# Changing a nanobody against a restriction endonuclease, mutant by mutant

The target is a restriction endonuclease, or possibly one domain of it: MYRTADELDWEFLGNPGKTAQYRRWFDDPDIGGELRRFASDQDVRVWIKDVPMKEYARAQEGIGNFVPYVRRRFRGADEVVQFFCGAGWSVVPDTVEGKPNHCLATDGNATRYICWGKAGVLKDLIWAALNEAIDSPTRPGIVITTRDGETIPQHVRERHTQLANHCGVDLDHLHRSMIDNPDLTTMP

The starting nanobody, numbered sequentially rather than by an antibody scheme: QVQLVESGGGMVQPGGSLRLSCAASGFTFSKSLMSWVRRAPGKGPEWVSYISYNSSNILYADSVKGRFTISRDNAKNTLYLQMNSLKPEDTALYYCARVDFGDTIKIYWGQGTQVTVSS

Here is the predicted structure of the unmutated complex.
Amino acid sequence: MYRTADELDWEFLGNPGKTAQYRRWFDDPDIGGELRRFASDQDVRVWIKDVPMKEYARAQEGIGNFVPYVRRRFRGADEVVQFFCGAGWSVVPDTVEGKPNHCLATDGNATRYICWGKAGVLKDLIWAALNEAIDSPTRPGIVITTRDGETIPQHVRERHTQLANHCGVDLDHLHRSMIDNPDLTTMP
Amino acid sequence: QVQLVESGGGMVQPGGSLRLSCAASGFTFSKSLMSWVRRAPGKGPEWVSYISYNSSNILYADSVKGRFTISRDNAKNTLYLQMNSLKPEDTALYYCARVDFGDTIKIYWGQGTQVTVSS
């Protein structure tokens, strides 16, 4: 599953391509065939999307135990924190999580909540930031991310900033590129 | 070696409740994806529920939604299944399972604990 997702460049694969590949995994005797020993056809389809492929997406962000099995990933939360908070800030250990992607950042004195994702999940990012702001003395940060071949028009980026300011949270935009996973490349 | 030991099974009347436990050892429980699977008499295994490392992703089979609750305690290396509103159809041998994903699926099983629902 994960080698195939890496080879297909899963993050950029369109919905028709993903749907076709989910069908191939469902029909695969060592994947869908194993799962159909325990679950109905419908439950297997849900499982493939909601379990292994959610863990794949988490692993591309450096989250969870499947990180060593994913070839292409982002540099992780430290890139986001250094961009947004600047030098002297770091990720608080064991605080990186998904739904949405977020962490706590610190400079040794202050702690700040940072979440990030694509423009399409801005509603989830704002909701998460507002929930954190209720209990936090510091303003949460939102980072809207893009990849190679993606652009966000200036008027849309200005709108993102206006929405965040209206909600009392900070927002910026970061271009991210995927790299080879060093954990996979360091295997003997 | 991986060990999964289920407990808390027994006999109950329809509408009753049971709480299953699974004690895990021989692997890093807090980093493992866990599931409950059941096998009714004369039938093949049936998936019941799934839980992620930190309980952030939980799934149920349609047949148990709203009646069963999966949970885990990573400090105690223990998986739980709270079963409410039990039906005769829930009668099965219940297994704790560690599920590994990657290029293929690998499943590690316990011995099972019997649940019997009858009047």
């Amino acid at each position: 599953m994960y080698r195939t997702a890496d080879e297909l460049d899963w993050e950029f694969l369109g919905n028709p391509g993903k749907t076709a590949q989910y069908r191939r995994w469902f029909d695969d005797p060592d994947i869908g065939g194993e799962l159909r020993r325990f679950a109905s056809d419908q439950d297997v389809r849900v499982w493939i999307k909601d379990v292994p492929m959610k863990e794949y997406a988490r692993a591309q962000e450096g989250i969870g135990n499947f990180v060593p099995y994913v070839r292409r990933r982002f540099r992780g939360a430290d890139e986001v924190v250094q961009f947004f908070c600047g030098a002297g800030w770091s990720v608080v250990p064991d605080t990186v999580e998904g739904k949405p992607n977020h962490c706590l950042a610190t400079d040794g004195n202050a702690t700040r909540y940072i979440c990030w994702g694509k423009a399409g999940v801005l509603k989830d990012l704002i909701w998460a930031a507002l929930n954190e702001a209720i209990d936090s003395p510091t303003r949460p940060g939102i980072v809207i991310t893009t990849r190679d071949g993606e652009t966000i028009p200036q008027h849309v980026r200005e709108r993102h900033t206006q929405l965040a300011n209206h909600c009392g949270v900070d927002l910026d935009h970061l271009h991210r590129s995927m790299i080879d996973n060093p954990d996979l490349t360091t295997m003997p | 070696q991986v060990q999964l030991v289920e407990s808390g099974g027994g006999m109950v009347q329809p509408g009753g409740s049971l709480r299953l436990s699974c004690a895990a050892s021989g692997f890093t429980f807090s980093k493992s994806l866990m599931s409950w699977v059941r096998r009714a008499p004369g039938k093949g295994p049936e998936w019941v529920s799934y839980i992620s490392y930190n309980s952030s992703n939980i799934l149920y089979a349609d047949s148990v939604k709203g009646r069963f609750t999966i949970s885990r305690d990573n400090a105690k290396n223990t998986l739980y299944l709270q079963m409410n509103s039990l039906k005769p159809e829930d009668t099965a041998l219940y297994y704790c399972a560690r599920v590994d994903f990657g290029d293929t699926i690998k499943i590690y099983w316990g011995q099972g604990t019997q649940v019997t629902v009858s009047s």

All structures and binding effects here are predictions, not measurements, and they may be mistaken.

1. L33Y/G102T is computed to be strongly favorable and becomes the working design. In CDR1, tyrosine keeps the leucine's contact with target F66 and also reaches target E55. In CDR3, threonine rests against target Y2 and F66, and its backbone hydrogen bonds to target Y2 as well as M1. Both larger side chains plausibly fill open space, though their contributions cannot be separated.

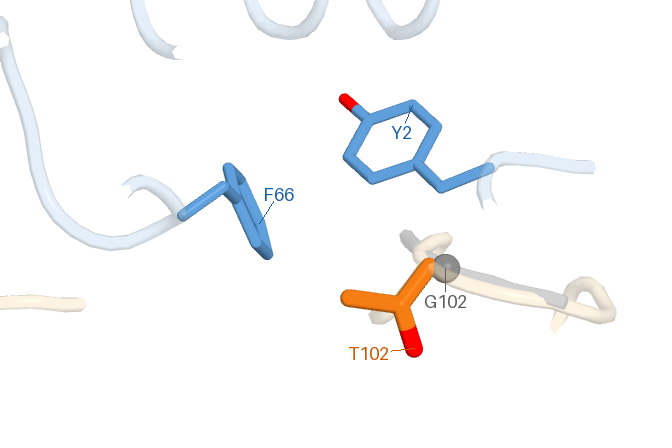
G102T beside target Y2 and F66, with the old side chain in gray, the new one in orange and target residues in blue. Dashes in these pictures mark polar contacts in a single prediction; some don't hold up in repeat predictions, and the text doesn't count them.

2. T104S comes out roughly neutral in the computation and is not kept. Either residue at this CDR3 position touches target D30, so the threonine's methyl group appears to add little.

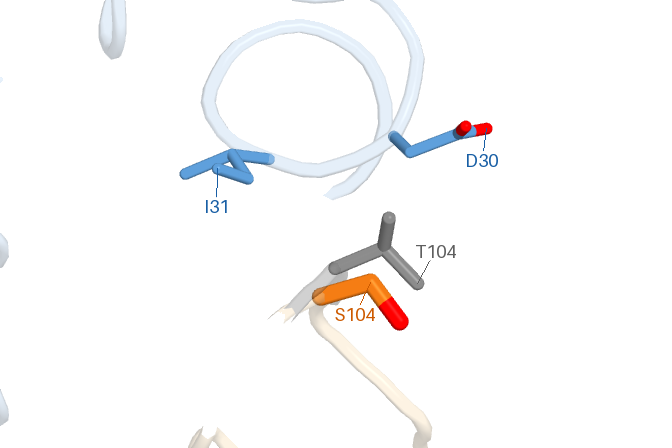
T104S with target D30 and I31.

3. S52R/F101Y is computed to be strongly unfavorable. The mutant has no reliable predicted pose, leaving only the old contacts as a guide. S52 in CDR2 has no steady partner, while F101 in CDR3 nestles among target Y2, W47, V51, P52, E55 and F66. A hydroxyl may fit poorly in that largely nonpolar pocket, or the bulky arginine may be responsible.

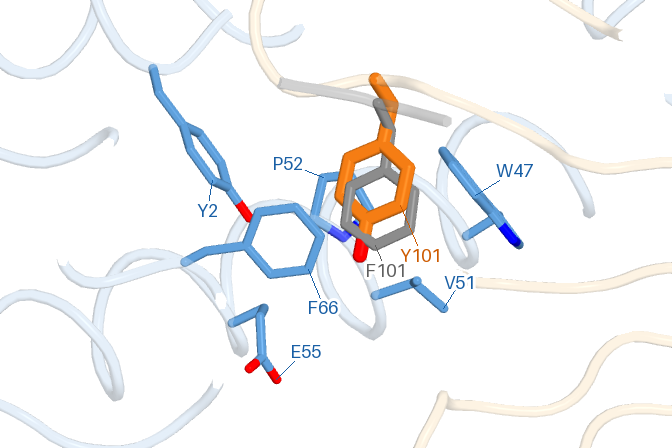
F101Y among target Y2, W47, V51, P52, E55 and F66.

4. For Y33N/V99L, the computed effect is also strongly unfavorable. In the working design, Y33 lies against target E55 and F66, and V99 in CDR3 meets target W47. Asparagine gives up the aromatic surface and leucine needs more room, but without a trustworthy pose either explanation is tentative.

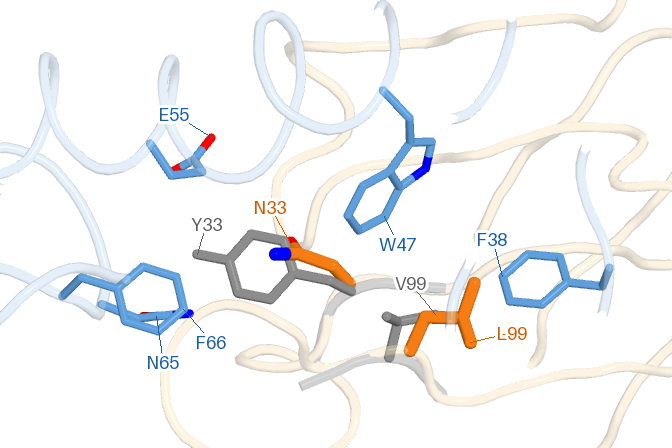
Y33N/V99L laid onto the earlier design's pose, with target F38, W47, E55, N65 and F66.

5. Y53E/F101Y is computed to be highly unfavorable, and its placement is uncertain. Y53 in CDR2 normally hydrogen bonds to target R58 and touches target N65. Glutamate could in principle pair with that arginine, but it sacrifices the ring. Suspicion falls again on F101Y, although neither mutant containing it isolates its effect.

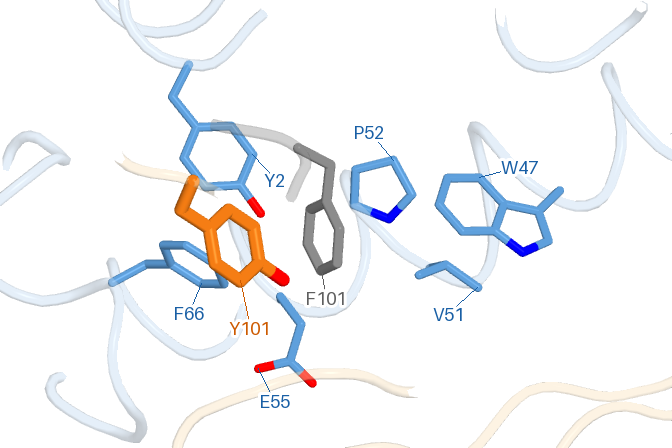
F101Y surrounded by target Y2, W47, V51, P52, E55 and F66.

6. S56T/D103G has a strongly unfavorable computed effect. Binder position 56 in CDR2 makes no steady contact either way. D103 in CDR3 hydrogen bonds to the backbone of target M1 and R3, whereas glycine only grazes M1. Neighboring binder T102 also loses its backbone bonds to target M1 and Y2, suggesting that a flexible glycine loosens this whole stretch.

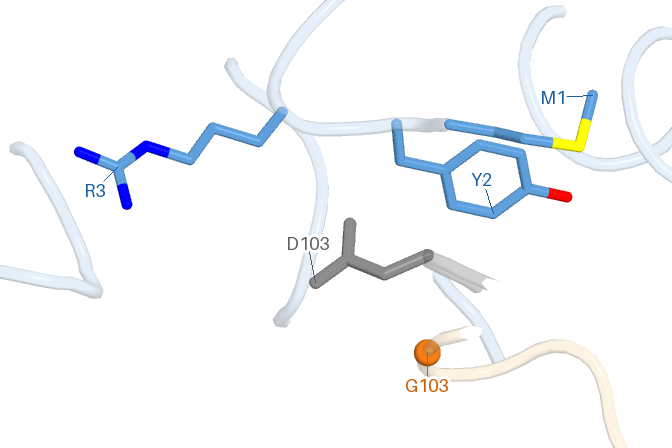
D103G with target M1, Y2 and R3.

7. Y53T/I105L is computed to be very unfavorable. Binder position 53 trades its hydrogen bond with target R58 for one with N65. I105 in CDR3 contacts target I31, E34, L35 and W47 and pairs with the backbone of target D30, while leucine keeps only I31 and L35. Since the two side chains are the same size, the lost contacts may reflect where each one branches.

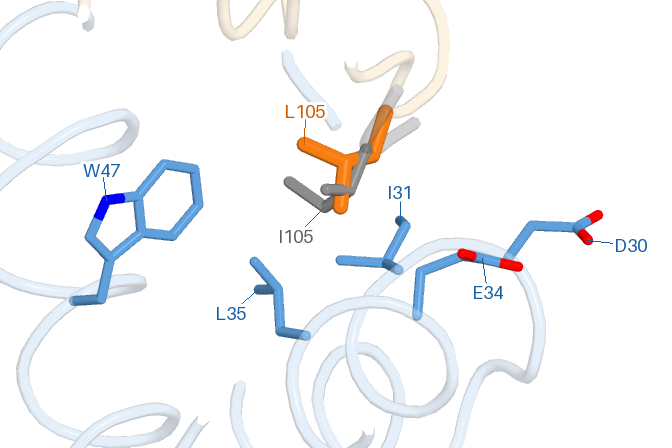
I105L with target D30, I31, E34, L35 and W47.

8. On its own, Y33R is computed to be strongly unfavorable. Arginine might seem a natural partner for target E55, yet no dependable pose emerges. A long, charged side chain is probably a poor substitute for the ring lying against target F66.

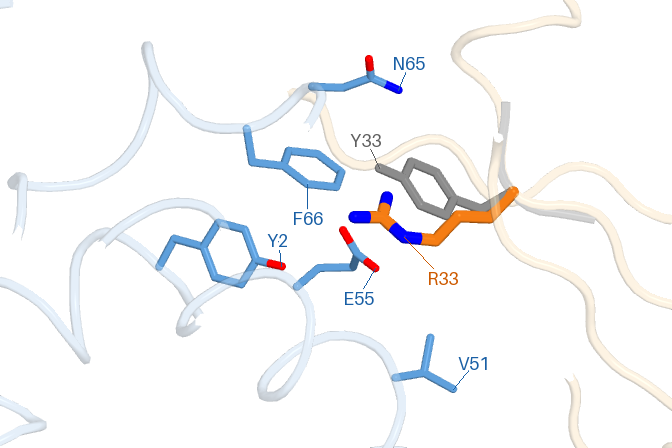
Y33R laid onto the earlier design's pose, with target Y2, V51, E55, N65 and F66.

9. Y33M/Y50V is computed to be unfavorable. Methionine touches target V51 instead of E55 and F66. In CDR2, valine keeps the tyrosine's contact with target W47 but no longer reaches target V51. Binder Y53 picks up target F66 and a bond to the backbone of target N65, apparently too little to make up for two missing rings.

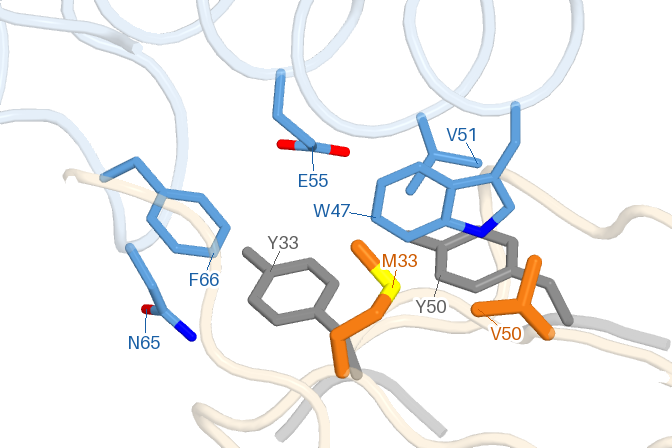
Y33M/Y50V with target W47, V51, E55, N65 and F66.

10. With Y33A/Y50F, the computed result is strongly unfavorable, and the nanobody cannot be placed with confidence. Alanine removes the ring that meets target E55 and F66, while phenylalanine removes only a hydroxyl from the residue beside target W47 and V51. The first is the bigger chemical change, but either could contribute.

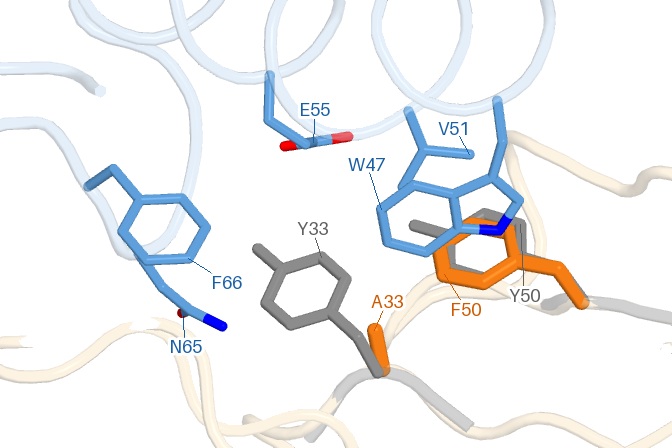
Y33A/Y50F laid onto the earlier design's pose, with target W47, V51, E55, N65 and F66.

11. F101I alone is computed to be highly unfavorable. No convincing complex is predicted, even though the side chain stays hydrophobic. The pocket around target W47, V51, P52 and F66 seems to need the reach and flat shape of a phenyl ring.

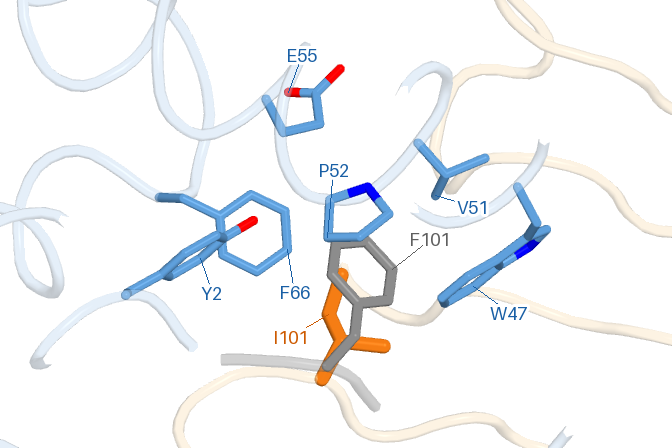
F101I among target Y2, W47, V51, P52, E55 and F66.

12. The computed effect of Y53I/I105V is unfavorable. Binder I53 still touches target N65 but cannot hydrogen bond to target R58. Binder V105, branched like isoleucine, preserves the backbone bond to target D30 and most of the packing, but falls short of target W47. Either loss could account for the result.

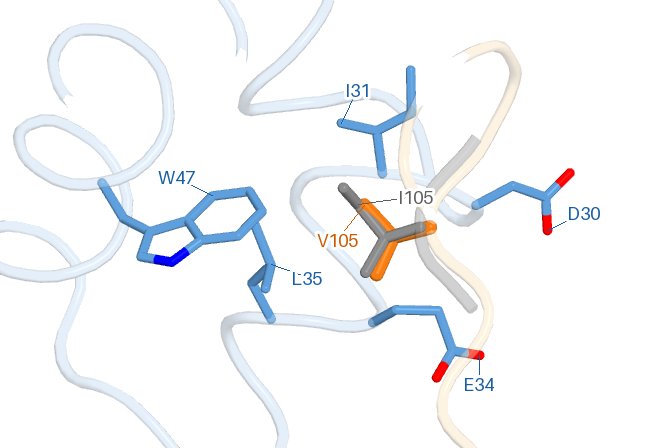
I105V with target D30, I31, E34, L35 and W47.

13. S32H is computed to be favorable and joins the working design. Neither residue at this CDR1 position steadily touches the target, so direct contacts do not explain the gain. Nearby, binder S30 replaces K31 in bonding to target N65, binder Y33 gains target V51, and binder Y53 moves its hydrogen bond from target R58 to E55. Histidine may act by adjusting how the loops sit.

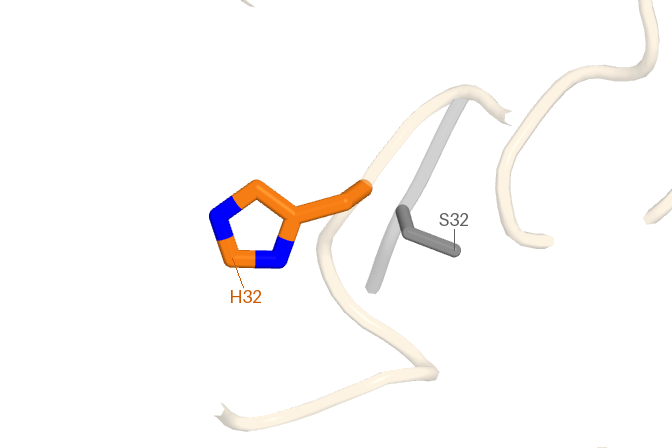
S32H, with no target residue close enough to draw.

14. T104P is computed to be strongly unfavorable and leaves the pose unresolved. The threonine touches only target D30, but its neighbors on both sides make backbone hydrogen bonds to the target. Because serine is tolerated here, proline's restricted backbone is a likelier cause than the loss of threonine's bulk.

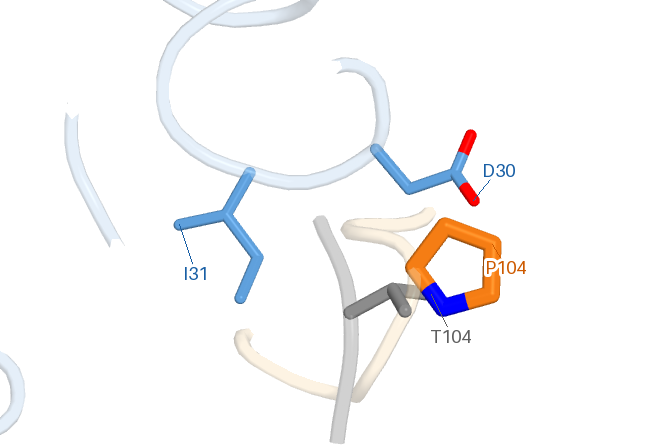
T104P laid onto the earlier design's pose, with target D30 and I31.

15. For Y33F/F101L, the computation gives a very unfavorable result. Binder F33 still lies against target V51, E55 and F66 but lacks the hydroxyl that bonds to E55. Binder L101 retains only target W47, losing Y2, V51, P52 and F66. That retreat fits a need for a ring at position 101, though the missing hydrogen bond may matter too.

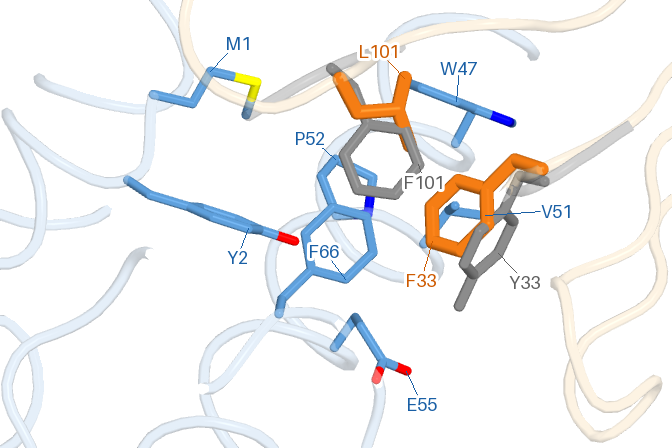
Y33F/F101L with target M1, Y2, W47, V51, P52, E55 and F66.

16. Y33L/I105M is computed to be strongly unfavorable, with no reliable structure to inspect. Leucine cannot make the tyrosine's hydrogen bond to target E55, and flexible methionine may fit less snugly than isoleucine against target I31, E34, L35 and W47.

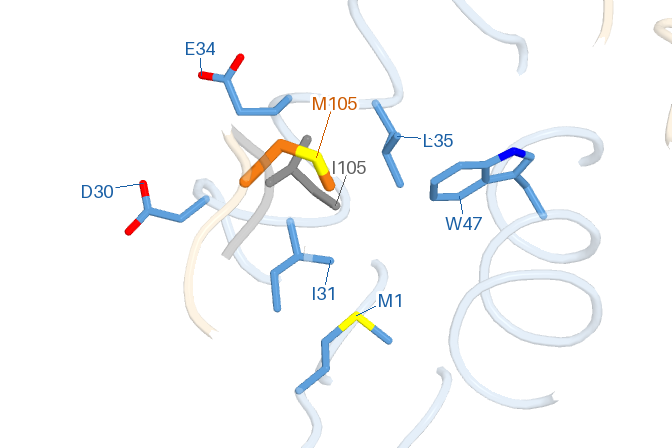
I105M with target M1, D30, I31, E34, L35 and W47.

17. Y50L/N54D is computed to be favorable, and both CDR2 changes enter the working design. Leucine contacts target W47 and V51, where the tyrosine at this stage touches only W47. Aspartate turns a glancing contact with target R58 into a salt bridge, despite sitting near the similarly charged target E97. Binder N57 gains target K54, while binder F101 loses target Y2. The benefit could come from packing, charge pairing or both.

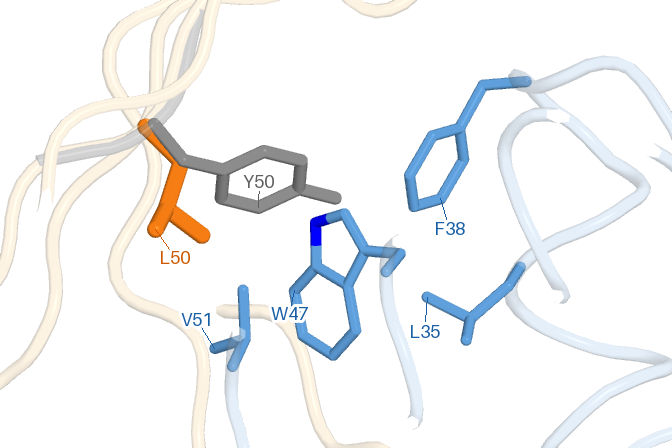
Y50L with target L35, F38, W47 and V51.

18. Y33G is computed to be unfavorable and is set aside. Glycine gives up the packing against target V51, E55 and F66, along with the hydrogen bond to E55. Binder F101 regains target Y2, which evidently does not compensate.

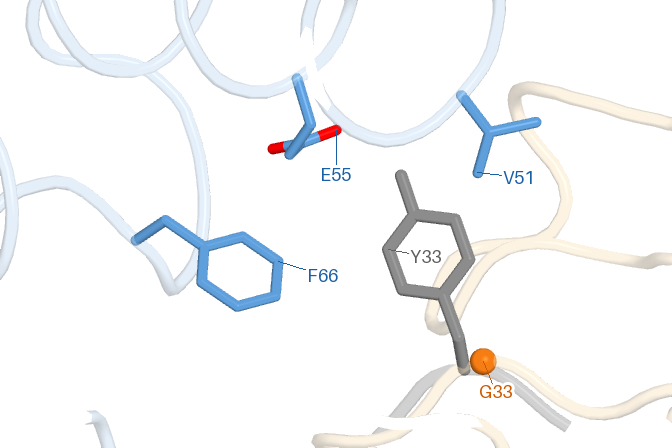
Y33G with target V51, E55 and F66.

The best design carries S32H/L33Y/Y50L/N54D/G102T and is computed to be far more favorable than the start, with a confidently predicted interface: QVQLVESGGGMVQPGGSLRLSCAASGFTFSKHYMSWVRRAPGKGPEWVSLISYDSSNILYADSVKGRFTISRDNAKNTLYLQMNSLKPEDTALYYCARVDFTDTIKIYWGQGTQVTVSS

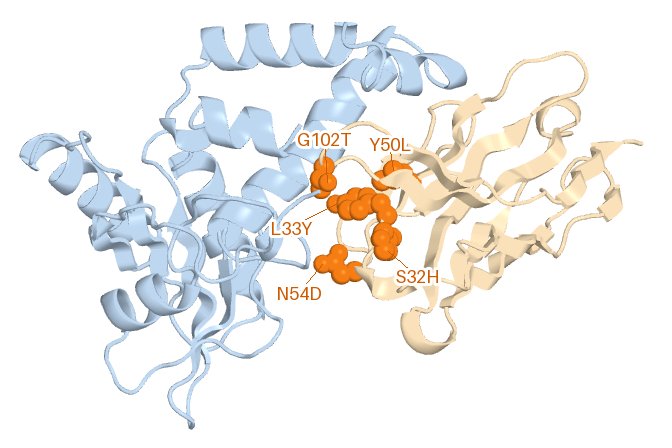
The final complex, with the target in pale blue, the binder in pale orange and side chains that differ from the start as orange spheres.

Against this target, the predictions favor a nonpolar core covering target W47, V51, P52 and F66. On the binder, that means phenylalanine at 101 and tyrosine at 33, whose hydroxyl also reaches target E55. In CDR2, they favor leucine at 50 together with aspartate at 54, opposite target R58, and they keep tyrosine at 53 for hydrogen bonds to target E55 and R58. Histidine at binder position 32 appears to help indirectly.

In CDR3, the favored design uses T102 and D103 to pair backbones with the target's N-terminus, and a branched I105 to sit against target I31, L35 and W47. Position 104 accepts threonine or serine. Binder P45, W47, I107 and W109 cover target F38, although no mutant tests them.

The predictions argue most directly against arginine or glycine at binder position 33, isoleucine at 101 and proline at 104. Paired changes also counsel caution with tyrosine or leucine at 101, glycine at 103, and replacements for Y53 or I105.